# Reading a nanobody interface on a VapC toxin

The target is a VapC family toxin from a Gemmataceae type II toxin-antitoxin system: MLYLLDTDTFSLYLRGHLKVLGQVINHPASDLAVPIISVEELWSGWWTATRQAKSTGQAAYAYDQLTGTINELKNWLVVSFPDPAILRYHGLQRQKLNIGGNDLKIAAIALELSAVVVTRNTRDFGRVAGLALEDWSQ

The starting binder is a 118-residue nanobody: QVQLQESGGGLVQAGGSLRLSCAGSGRISDLSILAWFRQAPGKEREFVSSIRRIGDQIVYRDSVKGRFTIARDNAANAVYLQMNSLKPEDTAVYYCAAVEGGAGEKYWGQGTQVTVSS

In silico complex, binder last:
């Protein structure tokens, strides 16, 4: 069973959230993945922080977070967003589910892979028919 | 390929201390996360503590925070769990775990028994 960690859950893992960390360690590597969408979101967030830093301390912290994210990702399966998933995403968009665009892309990838989305936002993801969900922060 | 072996368990009175050791057959200093789990009879295995190689991020289960200390010793190729102020509810088999990366290969030891008598 493949578990696809959304951006928020992967961020909790990076920060050492007790329950998320325990779940990641307790699952075999072949069961865990991060979507490229979450990598994009994390990179963009810290990249912006480096550009907006108002002190050397803030800049150093933002660069440390970028470095830590890159070093961690070397040991994760990162799943791409290929043509079949993009087509599914467009189909989901037409349903007008009132779900953020990036979350909808993650859902499309998960549906193509028959993966479980690991998220704290089970309300929004729950609007996607046929999507299996878990919350590892509980 | 890493093989892990725990040692240092035993019987101790409540309020006492034990130091668990986990020795690796391969270099555990190369692994990104070293962790301790425990399992009491009839219960699921639960997370106790971890230490990351990069940044030395240390995490503790709330019920052991302030009483237990995790440490790694790269020269000895080992990770330790110092357990102070032990309570009967700490009674469990303690397992060492090592992870090559967050989602990388997971290695588990065979466990060491810790029994805390009242």
């Amino acid at each position: 069973m493949l578990y696809l960690l959304d951006t928020d859950t992967f961020s909790l893992y990076l920060r050492g959230h007790l329950k998320v960390l325990g779940q990641v360690i307790n699952h075999p590597a072949s069961d865990l993945a991060v979507p490229i969408i979450s990598v994009e979101e994390l990179w963009s967030g810290w990249w912006t922080a480096t550009r907006q830093a108002k002190s050397t301390g803030q800049a150093a912290y933002a660069y440390d977070q970028l470095t830590g994210t890159i070093n961690e990702l070397k040991n994760w399966l990162v799943v791409s967003f290929p043509d079949p998933a993009i087509l599914r995403y467009h189909g989901l968009q037409r349903q007008k589910l009132n779900i953020g665009g990036n979350d909808l892309k993650i859902a499309a990838i998960a549906l193509e892979l028959s993966a479980v989305v690991v998220t704290r936002n089970t309300r929004d993801f729950g609007r996607v028919a046929g999507l299996a969900l878990e919350d590892w922060s509980q | 390929q890493v093989q892990l072996q725990e040692s240092g368990g035993g019987l101790v009175q409540a309020g006492g201390s034990l130091r668990l050791s986990c020795a690796g057959s391969g270099r555990i200093s190369d692994l990104s996360i070293l962790a301790w789990f425990r399992q009491a009879p009839g219960k699921e295995r639960e997370f106790v503590s971890s230490i990351r190689r990069i940044g030395d991020q240390i995490v503790y289960r709330d019920s052991v925070k302030g009483r237990f200390t995790i440490a790694r010793d790269n020269a000895a190729n080992a990770v330790y769990l110092q357990m102070n102020s032990l309570k009967p509810e700490d009674t469990a088999v303690y397992y060492c775990a090592a992870v090559e990366g967050g989602a990388g290969e997971k290695y588990w030891g065979q466990g060491t028994q810790v029994t805390v008598s009242s």

The site is largely helical, taking in target residues from Tyr13 to Leu32 and from Asp64 to Trp76. Numbering runs sequentially along each chain, with no antibody scheme. All structures and binding effects here are computed, not measured.

## 1. E100P

Is the predicted effect of E100P on affinity positive, negative, or null? Strongly negative. Glu100, in the binder's CDR3, only grazes target Asn75, yet with proline the variant has no reliable pose. Proline restricts the backbone and removes an amide hydrogen, so the cost may lie in loop shape.

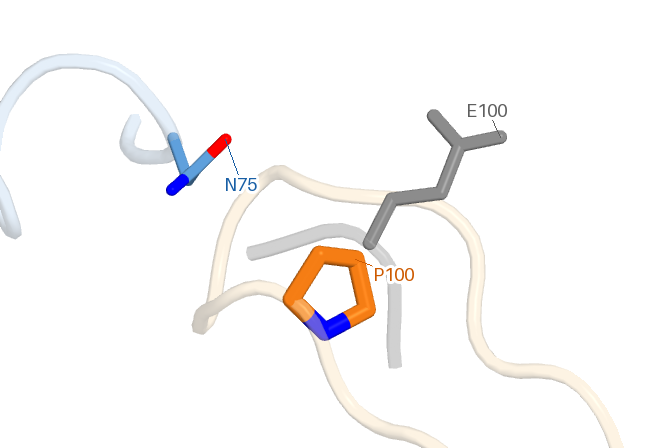
E100P near target Asn75, with the old side chain gray, the new one orange and target residues blue. Here and below, any dashes link polar atoms that lie close in one sampled model; a bond that most other predictions lack is treated as absent in the text.

## 2. Q57N/G102A

True or false: Q57N/G102A strengthens modelled binding. False; it gets much weaker, and the docking becomes uncertain. Binder Gln57 in CDR2 hydrogen-bonds to the backbone of target Leu14, while the backbone of Gly102 in CDR3 bonds to target Glu72. Asparagine may fall short, or alanine may crowd the loop; the pair cannot tell us which.

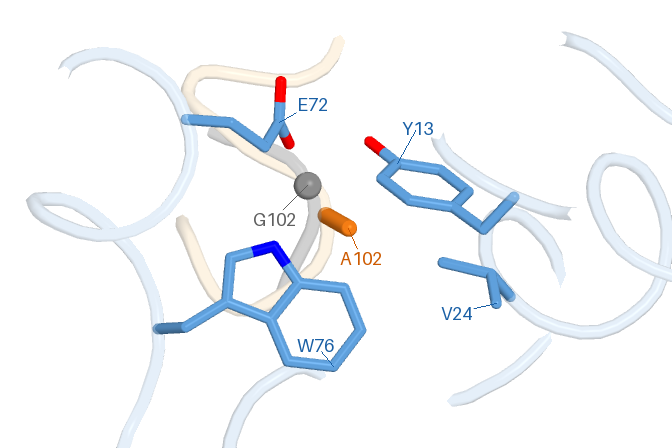
G102A with target Tyr13, Val24, Glu72 and Trp76.

## 3. E105F

Does E105F strengthen or weaken the predicted complex? It weakens it greatly, leaving no dependable binding mode. Glu105 in CDR3 has no lasting contact with the target, so lost contacts do not explain this.

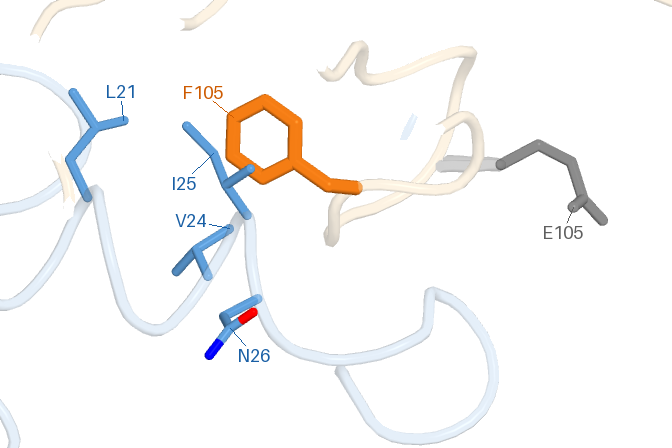
E105F, laid onto the earlier design's pose, with target Leu21, Val24, Ile25 and Asn26.

## 4. I54L

Does I54L favour predicted binding or disfavour it? Neither, it seems. Ile54 in CDR2 just brushes target Asn71, and its isomer leucine makes no persistent contact. Little changes, and the starting design remains the current lead.

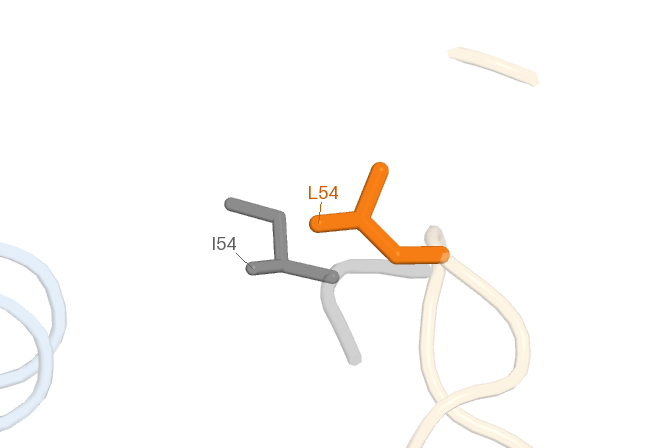
I54L, with the old binder laid onto the new pose and no target residue near enough to draw.

## 5. L31F/V99A

Is the computed effect of L31F/V99A positive, negative, or null? Strongly positive, and this variant becomes the current lead. Position 31 in CDR1 has no regular target contact before or after, and shrinking Val99 in CDR3 gives up packing against target Ile25.

Elsewhere, framework Phe37 gains contact with target Asn26. Binder Arg52 loses its salt bridge to target Glu72 but gains a hydrogen bond to the Leu14 backbone. The nanobody may be settling differently, though neither swap can be credited alone.

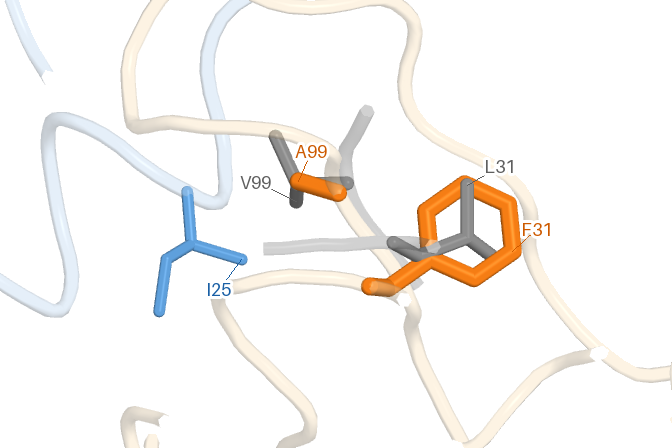
V99A and L31F with target Ile25.

## 6. R52T/A103I

True or false: R52T/A103I is predicted to strengthen binding. False; binding gets far weaker, with no convincing pose. Arg52 in CDR2 packs against target Tyr13 and hydrogen-bonds to it and Leu14, a reach threonine lacks. Ala103 in CDR3 rests on target Leu32 and Trp76, where branched isoleucine may not fit. Either could be responsible.

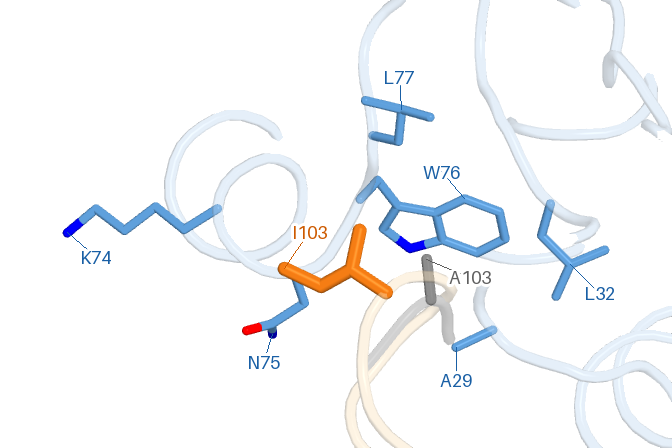
A103I with target Ala29, Leu32, Asn75 and Trp76.

## 7. A103G

Does A103G strengthen or weaken the modelled complex? It strengthens it, and the swap joins the current lead. Without its methyl group, binder position 103 goes from packing against target Leu32 and Trp76 to skimming them. Neighbouring Gly104, however, gains a backbone-to-backbone hydrogen bond with target Asn75. Glycine plausibly lets the loop adopt the shape this bond needs.

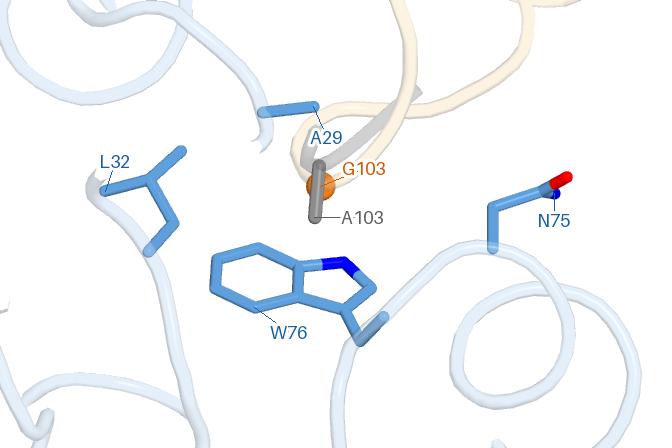
A103G with target Ala29, Leu32, Asn75 and Trp76.

## 8. G104Y

Does G104Y favour computed binding or disfavour it? It disfavours it sharply. The new CDR3 tyrosine packs against target Asn75, and backbone bonding to that residue passes from position 104 to binder Gly102 and Gly103. Meanwhile Gly102 loses its bonds to target Tyr13 and Glu72, and binder Arg52 loses one to Tyr13. The ring seems to be accommodated by displacing the loop.

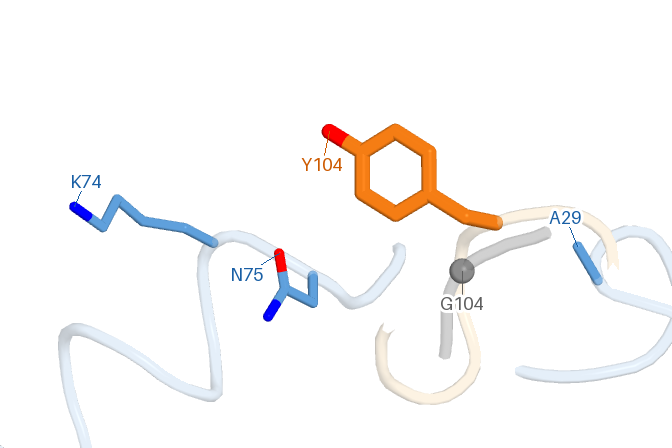
G104Y with target Ala29, Lys74 and Asn75.

## 9. Q57L/K106V

Is the expected effect of Q57L/K106V on affinity positive, negative, or null? Very negative; the variant finds no trustworthy pose. Binder Gln57 hydrogen-bonds to the backbone of target Leu14 and Arg15. Lys106 in CDR3 bonds to the backbone of target Val24 and His27 while lying against Ile25. Neither hydrophobic replacement can make such side-chain bonds, a likely cause, though their shares are unknown.

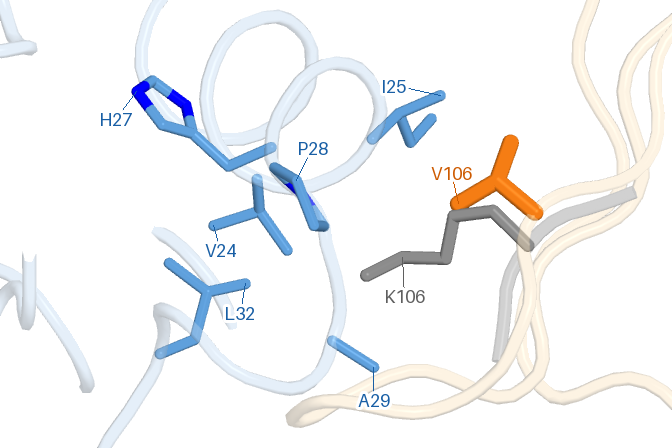
K106V with target Val24, Ile25, His27 and Pro28.

## 10. S50N/G104P

True or false: S50N/G104P improves predicted binding. False; it falls steeply, and the binder's placement is uncertain. Ser50 in CDR2 lightly touches target Leu21, and asparagine adds polar bulk there. Proline at 104 stiffens the backbone that bonds to target Asn75. That fits the tyrosine result, but S50N may contribute too.

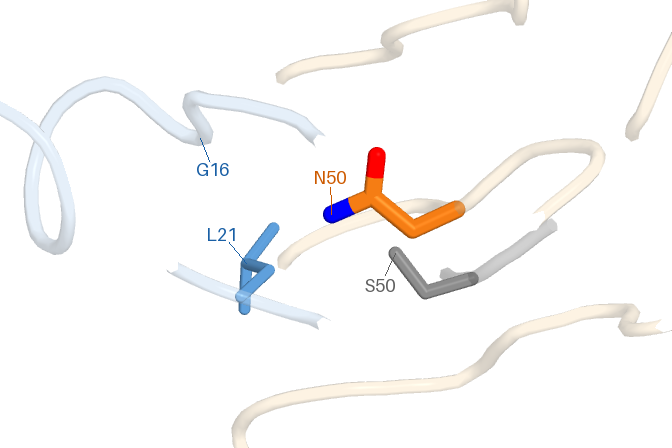
S50N with target Gly16 and Leu21.

## 11. R52L/G55F

Does R52L/G55F strengthen or weaken the computed complex? It strengthens it, giving a new current lead. Both swaps lie in CDR2. Leu52 gives up arginine's hydrogen bonds to target Tyr13 and Leu14 and packs against Leu21. Where Gly55 made no stable contact, phenylalanine lies against target Leu14, Gln65 and Gly68.

Binder Ile54 now meets target Gly68 and Glu72, while Gln57 trades its bond to the Arg15 backbone for packing against that residue. Burying more nonpolar surface probably outweighs the lost bonds, although the swaps are not separated here.

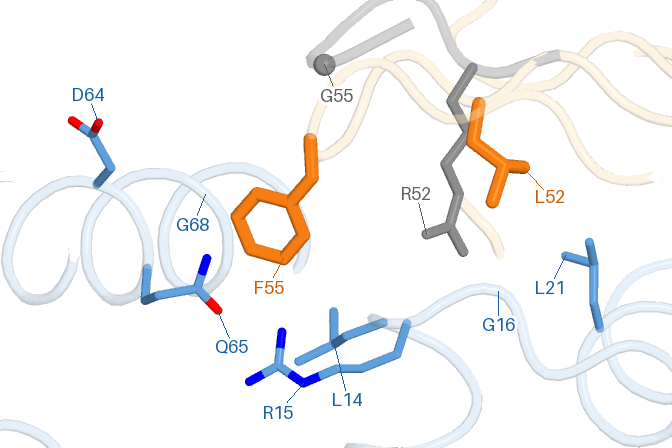
R52L and G55F with target Leu14, Leu21, Gln65 and Gly68.

## 12. K106M

Does K106M favour modelled binding or disfavour it? It disfavours it heavily, and no credible pose remains. Methionine is about as long as binder Lys106 and could in principle still cover target Ile25, but it cannot donate hydrogen bonds to the Val24 and His27 backbone. This single swap suggests that lysine's charged tip matters, consistent with the earlier valine variant.

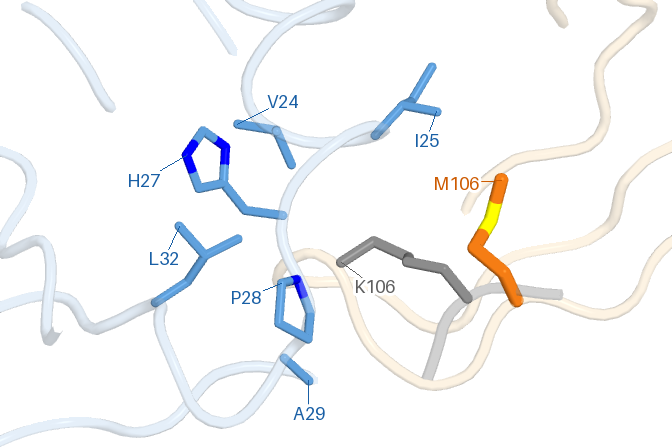
K106M with target Val24, Ile25, His27 and Pro28.

## 13. I54S/G103A

Is the predicted effect of I54S/G103A positive, negative, or null? Strongly negative. Binder Ile54 packs against target Leu14, Gly68 and Glu72, whereas serine merely skims the last two. Ala103 regains target Leu32 and Trp76, but the bond from binder Gly104 to Asn75 disappears, as does framework Trp108's contact with target Asn26. The lost bond mirrors variant 7, though both swaps may carry a cost.

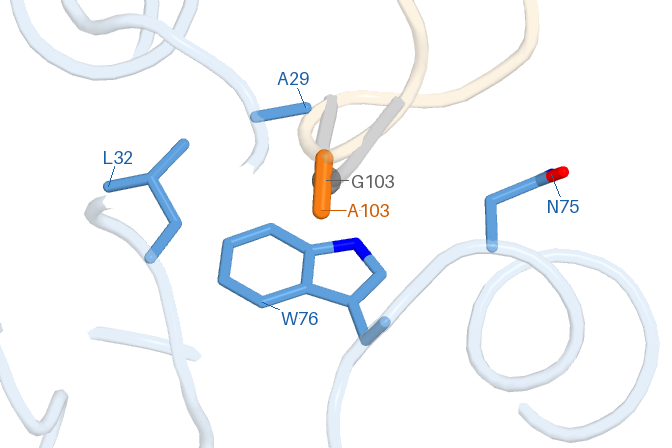
G103A with target Ala29, Leu32, Asn75 and Trp76.

## 14. L52R/I54V

True or false: L52R/I54V strengthens computed binding. False; binding is essentially unchanged, and the current lead stays. Binder Arg52 leaves target Leu21 and recovers its bonds to Tyr13 and Leu14, while the smaller Val54 keeps only Gly68. Binder Gln57 shifts a backbone bond from target Gly16 to Arg15, and Ile33 loses contact with target Tyr13.

Gains and losses may cancel. Since Phe55 remains, the result hints that it supplied much of the improvement in variant 11, without proving it.

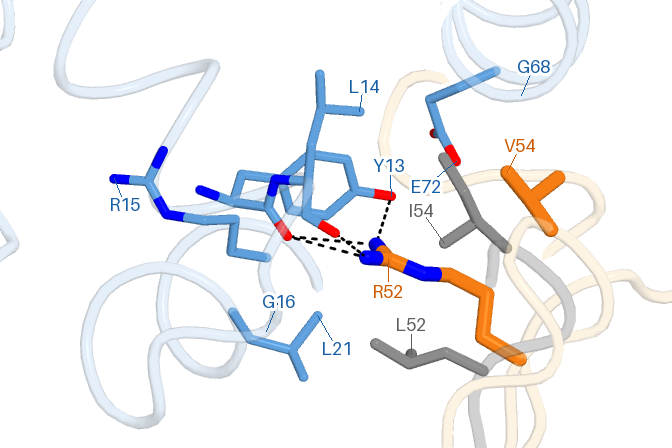
L52R and I54V with target Tyr13, Leu14, Leu21, Gly68 and Glu72.

## 15. F55Y/V59L

Does F55Y/V59L strengthen or weaken the predicted complex? It weakens it. Binder Tyr55 hydrogen-bonds to target Gln65 and still packs against it, but loses phenylalanine's contacts with Leu14 and Gly68. Also in CDR2, Leu59 meets target Gly16 and Leu18, where valine met Leu21. Binder Ile33, Gln57 and Trp108 each lose a packing contact too. The added hydrogen bond apparently cannot repay the disturbed fit, whichever swap causes it.

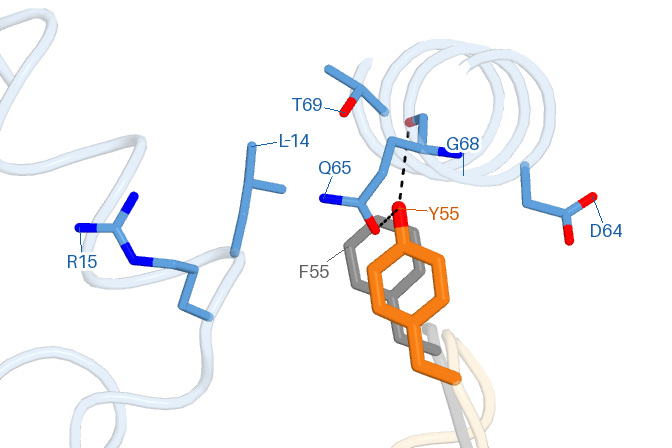
F55Y with target Leu14, Gln65 and Gly68.

## What does this target want from a binder?

The best design is variant 11, which carries L31F/R52L/G55F/V99A/A103G: QVQLQESGGGLVQAGGSLRLSCAGSGRISDFSILAWFRQAPGKEREFVSSILRIFDQIVYRDSVKGRFTIARDNAANAVYLQMNSLKPEDTAVYYCAAAEGGGGEKYWGQGTQVTVSS

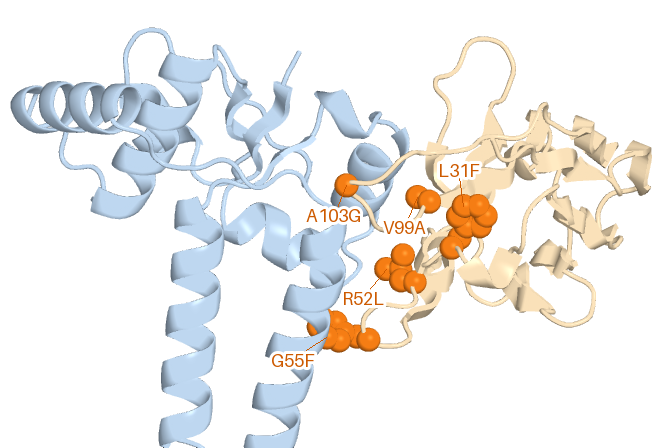
The whole final complex, with the target pale blue, the binder pale orange and side chains that differ from the start as orange spheres.

This design has a confidently modelled interface and is predicted to bind far better than the start. Its binder residues Ile33, Phe37, Phe47, Val59, Arg61 and Trp108 together cover target Tyr13 and the helical face from Leu18 to Asn26, and Arg45 hydrogen-bonds to Asn26. Most of these positions were never varied.

In CDR2, the predictions favor nonpolar packing: phenylalanine at 55 against target Leu14, Gln65 and Gly68, with an aliphatic side chain at 54. Position 52 accommodates leucine or arginine in the combinations tried. Gln57 bonds to the target backbone, and both variants replacing it fare badly, though each has a second swap.

In CDR3, they favor glycines at 102 to 104, whose backbone reaches target Tyr13, Glu72 and Asn75, and lysine at 106 for the backbone of Val24 and His27. Phe31 and Ala99 are favored as a pair, for reasons the contacts leave unclear. The predictions argue against proline at 100, phenylalanine at 105, added bulk in the glycine stretch and a nonpolar replacement for Lys106.